# A nanobody against a Bacillales DUF3173 domain-containing protein

The target was a DUF3173 domain-containing protein from Bacillales.

Target sequence: MRKITVEKTARILNDFNISFTEGAVKSLVQRQLLKTVPLEYEKRRNSKYNFAIPIKTLGDFLRDKGFTDDEIKNALPYGVEI

Starting nanobody, numbered sequentially: QVQLQESGGGLVQAGGSLRLSCKASGISSKILRMTWYRQAPGKERELVALIFGGGRIETVDSVKGRFTISRDNVQNTVYLEMNNLKPEDTAVYYCNAYLPRYREEYWGQGTQVTVSS

Here is the predicted structure of the unmutated complex.
């Protein structure tokens, strides 16, 4: 499963003018508007959060906002597929 | 190197119309969004309207219904049609482009819009 951090999710949502902070991303998660997966135990000690956002979930969220796959793919981190 | 050139500004009476253009050249990767900002004397630069490559637009409430943003993706040109202009719309209007691949942001030099009463 391809996934990204809360920090990178905030950056991508900022690129799309949706939300601008990690706190805003956390609010979306708390309201179940972005689904998450737990981070692997080994990765938690290098992360501010114990969860990540699957790329598919973020892609679906952006598609529901009316963005095209081309736009979403263009804004994703290099080497991450949707 | 990406360059943005605004045009179409000028002096117009209240109630009048202007059409601003912003042409992007030297593009190295896809533009995600193009945005019009404005800055009146003594004020902070503020967002007016933006458009994404797929056509989604956002317009601030103060100009909604009066200003229309559009884009020609073939020519990488963005337009701002300004109708029912008011003296408070007087500002320098700036075009901005954001290219997310390498997090590049570019600004034009601006075009003056002056609305007389």
């Amino acid at each position: 499963m391809r996934k990204i951090t809360v920090e990178k999710t905030a950056r991508i949502l900022n690129d799309f003018n949706i939300s601008f902070t990690e706190g805003a991303v956390k609010s979306l998660v708390q309201r179940q508007l972005l689904k998450t997966v737990p981070l692997e135990y080994e990765k938690r000690r290098n992360s501010k959060y114990n969860f990540a956002i699957p790329i598919k979930t973020l892609g679906d969220f952006l598609r529901d906002k009316g963005f095209t796959d081309d736009e979403i793919k263009n804004a994703l981190p290099y080497g991450v597929e949707i | 190197q990406v360059q943005l050139q605004e045009s179409g500004g000028g002096l117009v009476q209240a109630g009048g119309s202007l059409r601003l253009s912003c042409k992007a050249s030297g593009i190295s990767s896809k533009i995600l969004r193009m945005t019009w900002y404005r800055q009146a004397p003594g004020k902070e630069r503020e967002l007016v309207a933006l458009i994404f490559g797929g056509g989604r637009i956002e317009t601030v409430d103060s100009v909604k219904g009066r200003f229309t943003i559009s884009r020609d993706n073939v020519q990488n040109t963005v337009y701002l049609e300004m109708n029912n202009l008011k003296p408070e719309d007087t500002a320098v209007y700036y075009c901005n482009a954001y290219l997310p691949r390498y997090r590049e942001e570019y600004w034009g030099q601006g075009t003056q819009v002056t609305v007389s009463s």

All structures and binding outcomes described here were computed, and none was measured.

## Polar contacts of the three binding loops

The candidate containing p.Lys30Tyr + p.Arg101Leu + p.Arg103Glu was predicted to bind far more loosely than the starting sequence. In that parent, binder Lys30 in CDR1 formed a salt bridge with target Asp70. In CDR3, Arg101 hydrogen-bonded to target Tyr78, and Arg103 paired with target Asp15 despite lying near the positive Arg11. The candidate had no reliable pose, so its contacts were unknown.

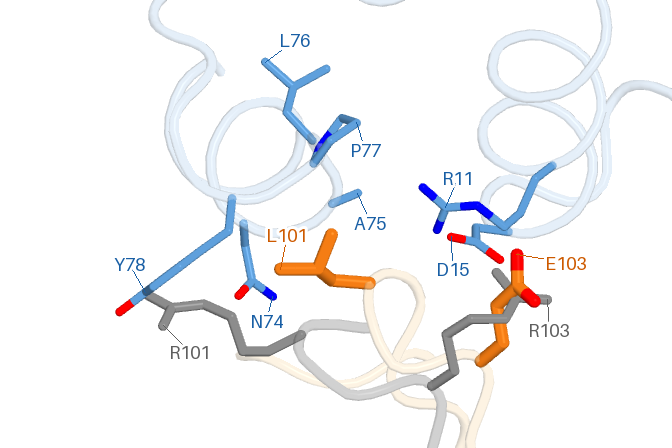
Mutations p.Arg101Leu + p.Arg103Glu are overlaid on the parent pose near target Arg11, Asp15 and Tyr78, with old side chains gray, new ones orange and target residues blue. Throughout, dashed lines are the polar contacts of just the one model drawn; the discussion ignores those that don't recur across predictions.

The mutations p.Lys30Thr + p.Arg33Lys + p.Gly53Leu left the modelled hold on the target much looser. Binder Arg33 (CDR1) had hydrogen-bonded to the backbone of target Asp15, and the backbone of Gly53 (CDR2) to target Glu71. No dependable placement emerged. Threonine could not replace the charge of Lys30, and leucine may have crowded CDR2.

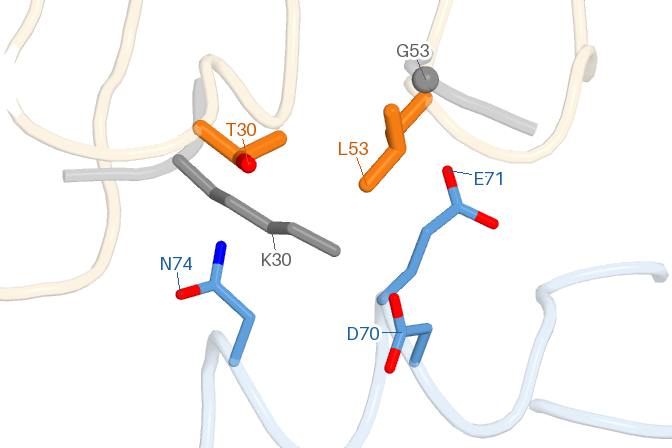
Mutations p.Lys30Thr + p.Gly53Leu are overlaid on the parent pose near target Asp70, Glu71 and Asn74.

Owing to p.Leu50Thr + p.Arg56Thr + p.Arg101Ile, the predicted complex weakened greatly. In CDR2, Leu50 had rested on target Asn17, while Arg56 lay against target Phe67 and hydrogen-bonded to the Lys65 backbone. The shorter replacements plausibly lacked this reach, although the pose was too uncertain to tell.

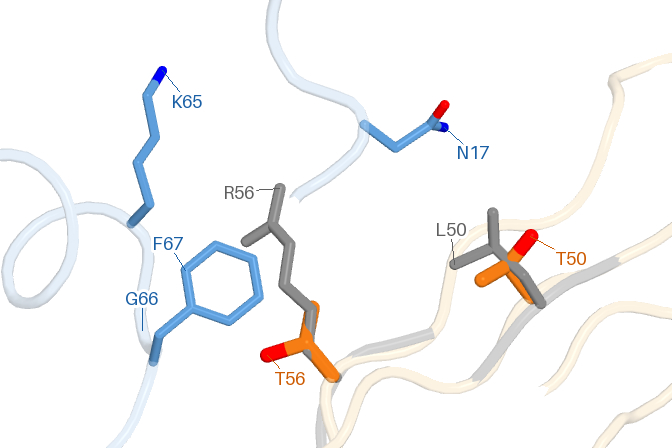
Mutations p.Arg56Thr + p.Leu50Thr are overlaid on the parent pose near target Asn17, Lys65 and Phe67.

After p.Lys30Tyr + p.Arg56Lys + p.Arg103Glu, the binder was expected to bind more tightly. Tyr30 gave up the salt bridge to target Asp70 and settled against Glu71 and Asn74. Lys56 stayed on target Phe67 without the backbone hydrogen bond. Glu103 formed salt bridges with target Lys8 and Arg11, suggesting that an acid suited this basic patch. Binder Leu50 and Pro100 slipped from target Asn17 and Asn74, respectively.

Both p.Lys30Tyr and p.Arg103Glu had appeared in the first candidate, so their effect seemed to depend on the accompanying mutations. This candidate became the parent sequence.

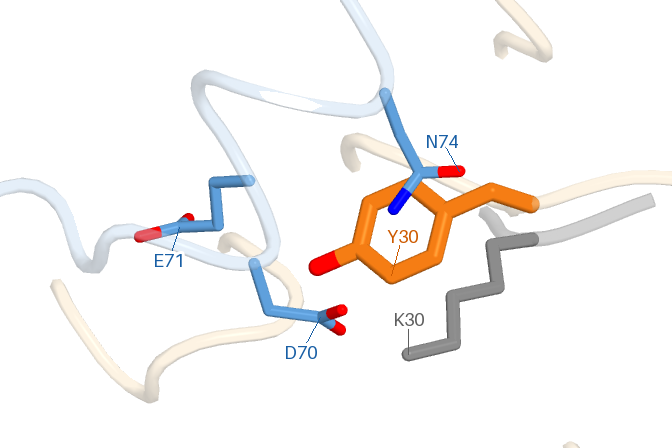
Mutation p.Lys30Tyr is shown with target Asp70, Glu71 and Asn74.

The predicted outcome of p.Leu50Ile + p.Ile57Thr + p.Arg101Leu for target engagement was a large loss. In the new parent, Leu50 only grazed target Asn17, and neither Ile57 (CDR2) nor Arg101 made a lasting contact. The candidate could not be placed reliably, a result these sparse contacts did not explain.

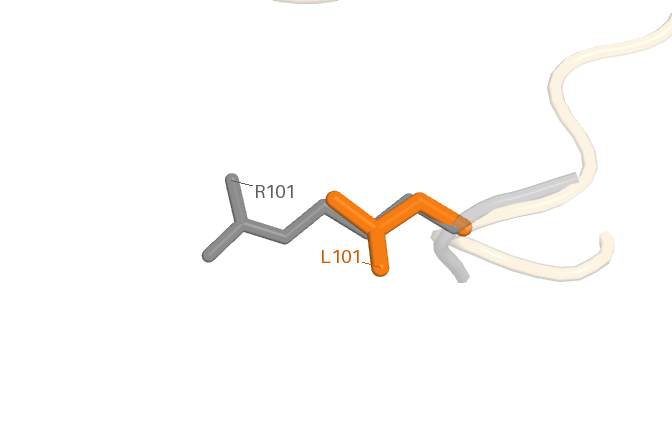
Mutation p.Arg101Leu is overlaid on the parent pose, with no target residue near enough to draw.

Predicted affinity improved with p.Arg33Lys + p.Gly53Asn + p.Arg101Leu. Arg33 had by then only brushed target Asp15, whereas Lys33 hydrogen-bonded to its backbone and to Asn17. Asn53 restored a backbone hydrogen bond to target Glu71, which Gly53 had scarcely been reaching. Leu101, like the arginine, made no steady contact.

Elsewhere, binder Tyr30 gained hydrogen bonds to target Asp70 and the Glu71 backbone, while Glu103 lost its salt bridge to target Arg11. The added hydrogen bonding may have accounted for the gain, but no mutation was isolated. All three were carried forward in the parent sequence.

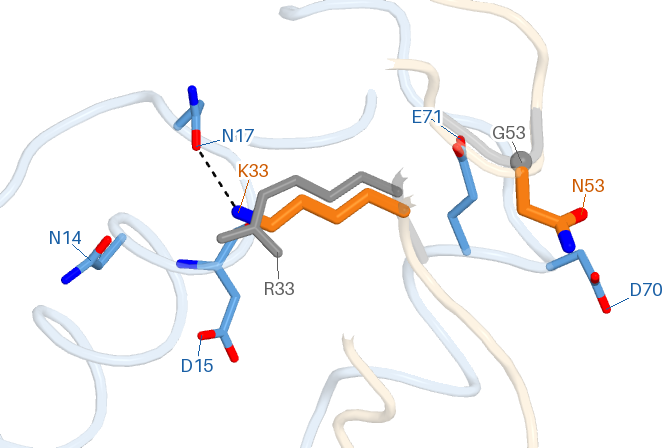
Mutations p.Arg33Lys + p.Gly53Asn are shown with target Asp15, Asn17 and Glu71.

## The surface around target Asp15, Phe16 and Phe67

The sequence containing p.Leu32His + p.Gly55Tyr + p.Tyr98Val bound far more loosely in the prediction, and in a different pose. Leu32 (CDR1) had nestled against target Asp15, Phe16 and Glu71, whereas His32 hydrogen-bonded to Asp15 and lay on Ala75. Tyr98 (CDR3) had hydrogen-bonded to target Arg11 and Asp15, but valine, short and without a hydroxyl, made no stable contact. Tyr55 (CDR2), replacing a glycine that had no persistent contact, merely skimmed target Asn74.

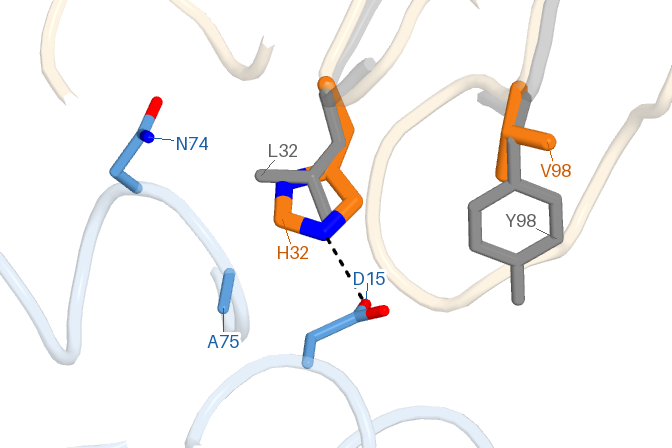
Mutations p.Leu32His + p.Tyr98Val are shown near target Asp15, Asn74 and Ala75, with the parent binder overlaid on the new pose.

Relative to the parent, p.Leu50Phe + p.Phe52Tyr + p.Gly54Gln left the computed hold much looser. In CDR2, Phe52 had lain against target Phe16 and Phe67, and the Gly54 backbone had hydrogen-bonded to target Glu71. No credible pose resulted. A hydroxyl may have fitted poorly in the aromatic patch, or glutamine may have strained the loop.

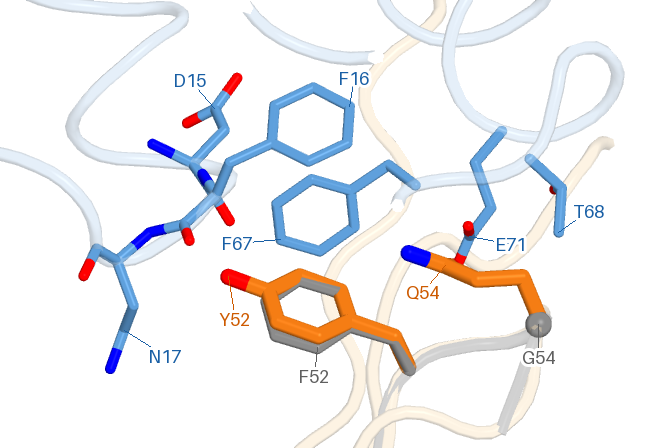
Mutations p.Phe52Tyr + p.Gly54Gln are overlaid on the parent pose near target Phe16, Phe67 and Glu71.

With p.Tyr30His + p.Leu32Ile + p.Asn53His, the modelled complex weakened sharply. All three parent residues had contacted target Glu71, so one shared anchor was disturbed from several sides. The new arrangement was uncertain, but histidine might have fallen short of target Asp70, which Tyr30 had reached.

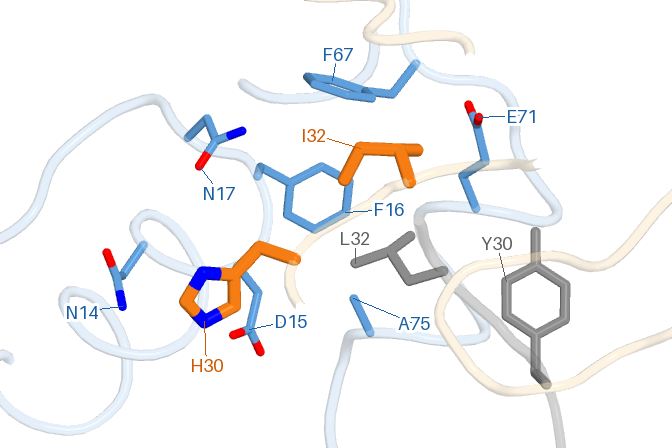
Mutations p.Leu32Ile + p.Tyr30His are shown with target Asp15, Phe16, Glu71 and Ala75.

After p.Leu32Phe + p.Leu50Glu + p.Tyr98Trp, binding was expected to be far looser, and the binder found no convincing position. Leu32 and Tyr98 had both rested on target Asp15, where larger rings may not have fitted. Glu50 also put a charge where leucine had lightly touched target Asn17.

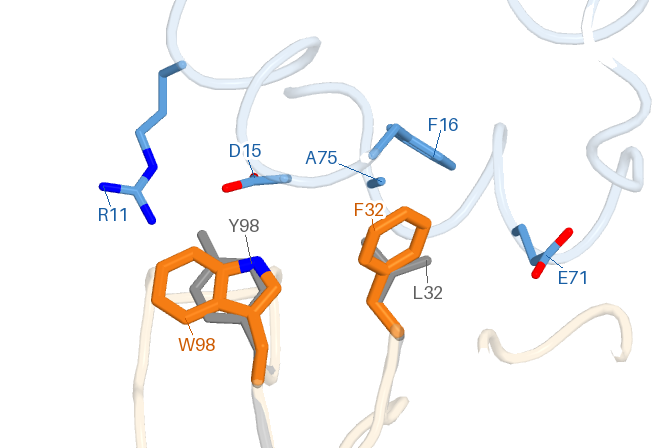
Mutations p.Leu32Phe + p.Tyr98Trp are overlaid on the parent pose near target Arg11, Asp15 and Phe16.

## The acidic helix and the CDR3 contacts

For p.Tyr30Thr + p.Asn53Ile + p.Tyr98Leu, the computed outcome was a large loss of engagement, without a trustworthy pose. Threonine probably could not span target Asp70, Glu71 and Asn74 as Tyr30 had. Leucine lacked the hydroxyl that Tyr98 offered to target Arg11 and Asp15, and branched Ile53 may have altered the backbone facing target Glu71.

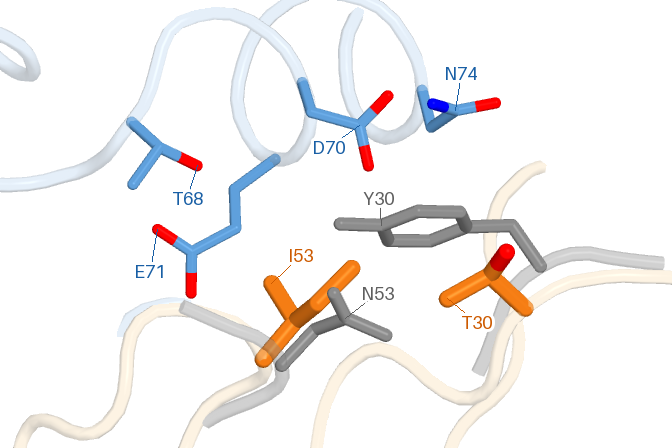
Mutations p.Tyr30Thr + p.Asn53Ile are overlaid on the parent pose near target Asp70, Glu71 and Asn74.

Predicted affinity was severely compromised by p.Tyr30Lys + p.Pro100Lys + p.Glu103Tyr. Lys100 (CDR3) kept the proline's contact with target Ala75 and added a salt bridge to Asp15. However, Lys30 neither kept the tyrosine's contacts nor recovered its original salt bridge. Tyr103 leaned on target Arg11 in place of the glutamate's pairing with Lys8, and binder Leu32 lost target Glu71. The new ion pair apparently did not offset these losses.

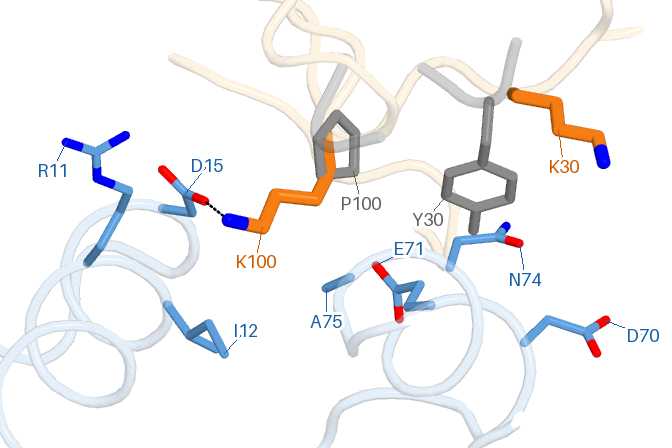
Mutations p.Pro100Lys + p.Tyr30Lys are shown with target Asp15, Asp70, Glu71 and Ala75.

The candidate containing p.Phe52Trp + p.Gly55Lys + p.Tyr98Phe was predicted to bind much more loosely and could not be positioned with confidence. Phe98 retained the ring but could not hydrogen-bond to target Arg11 or Asp15. Tryptophan may also have been too large against target Phe16 and Phe67, and Lys55 may have restricted CDR2, so the hydroxyl's role was not isolated.

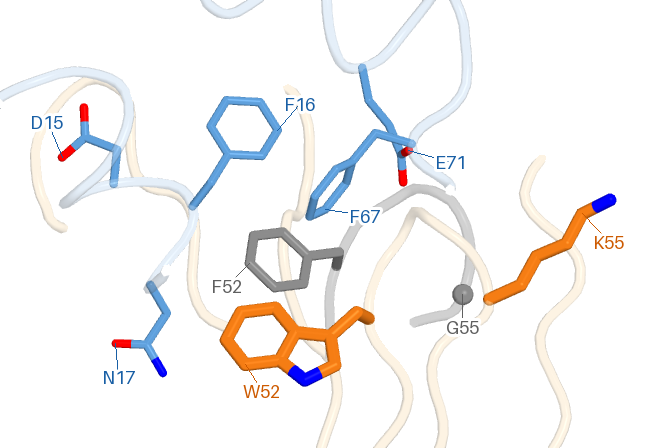
Mutations p.Phe52Trp + p.Gly55Lys are shown with target Phe16, Phe67 and Glu71.

The set p.Tyr30Arg + p.Leu50Ala + p.Tyr98Val left the modelled hold far looser and changed the pose. Arg30 abandoned target Asp70 and Glu71, hydrogen-bonding to the backbone of Lys73 and Leu76 and lying on Tyr78. Ala50 and Val98 made no sustained contact. Both candidates with p.Tyr98Val had shifted, hinting that the tyrosine helped orient the binder.

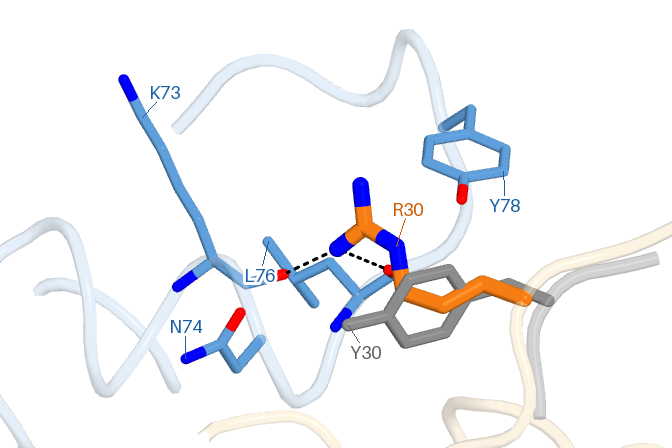
Mutation p.Tyr30Arg is shown near target Lys73, Leu76 and Tyr78, with the parent binder overlaid on the new pose.

## CDR2 and its neighbours

Owing to p.Leu32Ile + p.Lys56Gly + p.Glu58Asp, the predicted complex weakened greatly, leaving no well-defined pose. Glycine removed the side chain that had lain on target Phe67. Aspartate may have been too short for the hydrogen bond from Glu58 (CDR2) to target Asn17, and isoleucine branched differently from the leucine against target Phe16.

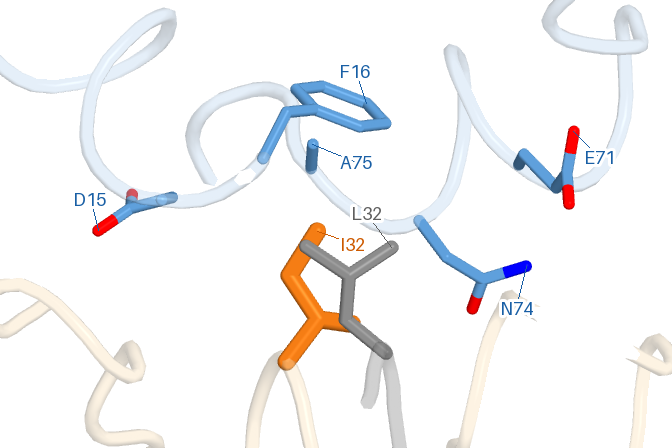
Mutation p.Leu32Ile is shown with target Asp15, Phe16 and Glu71.

After p.Tyr30Thr + p.Asn53Leu + p.Tyr98Leu, the binder was expected to bind far more loosely. Like the earlier Ile53 candidate, from which it differed only at that position, it had no reliable pose. Leucine beside target Glu71 therefore offered no rescue, perhaps because both candidates lacked the two hydrogen-bonding tyrosines.

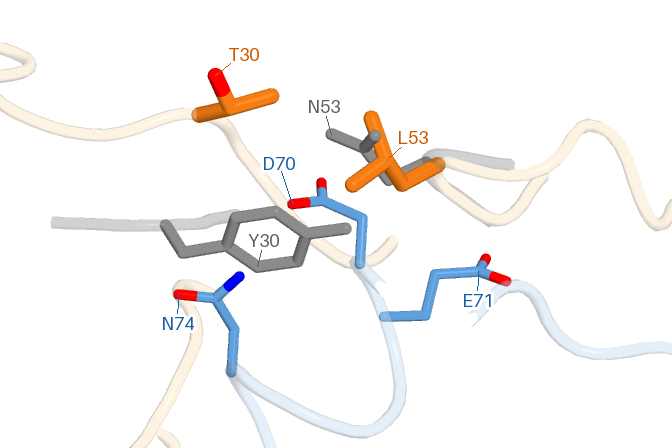
Mutations p.Tyr30Thr + p.Asn53Leu are overlaid on the parent pose near target Asp70, Glu71 and Asn74.

The modelled outcome of p.Leu50His + p.Phe52Leu + p.Pro100Val was a large loss of engagement, with the placement unresolved. Leucine may have covered target Phe16 and Phe67 less well than a ring, and valine may have relaxed CDR3 where proline met target Ala75. His50 replaced a residue with only marginal contact.

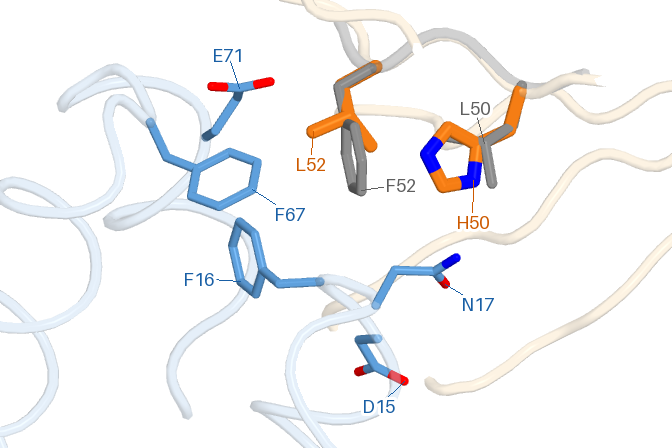
Mutations p.Phe52Leu + p.Leu50His are overlaid on the parent pose near target Phe16, Asn17 and Phe67.

## What the predictions favor

The best design carried p.Lys30Tyr + p.Arg33Lys + p.Gly53Asn + p.Arg56Lys + p.Arg101Leu + p.Arg103Glu. It was predicted to bind far better than the starting nanobody, with moderate confidence in its interface.

Final sequence: QVQLQESGGGLVQAGGSLRLSCKASGISSYILKMTWYRQAPGKERELVALIFNGGKIETVDSVKGRFTISRDNVQNTVYLEMNNLKPEDTAVYYCNAYLPLYEEEYWGQGTQVTVSS

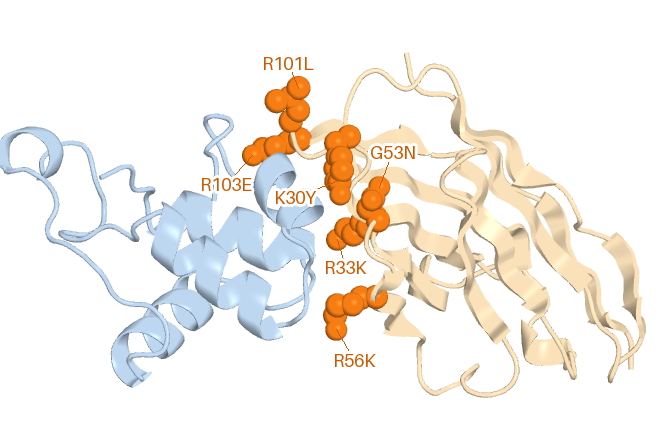
The final complex is shown with the target pale blue, the binder pale orange and the side chains that differ from the start as orange spheres.

The predictions favored a nonpolar centre, with binder Leu32 against target Asp15, Phe16 and Glu71, Phe52 on target Phe16 and Phe67, and the long side chain of Lys56 on target Phe67. Around it, they favored tyrosines able to both pack and hydrogen-bond: Tyr30 at target Asp70 and Glu71, and Tyr98 at target Arg11 and Asp15. Binder Lys33 and Glu58 supplied polar partners for target Asn17, and the Asn53 and Gly54 backbone for target Glu71. Binder Pro100 covered target Ala75, and acidic Glu103 complemented target Lys8.

The predictions disfavored candidates that reshaped Leu32 or Phe52, replaced either tyrosine, or substituted Gly54 or Gly55. Every candidate altering Leu50 also fared much worse, despite its light contact. Because mutations always came in threes, these preferences describe combinations and remain inferences for any single position.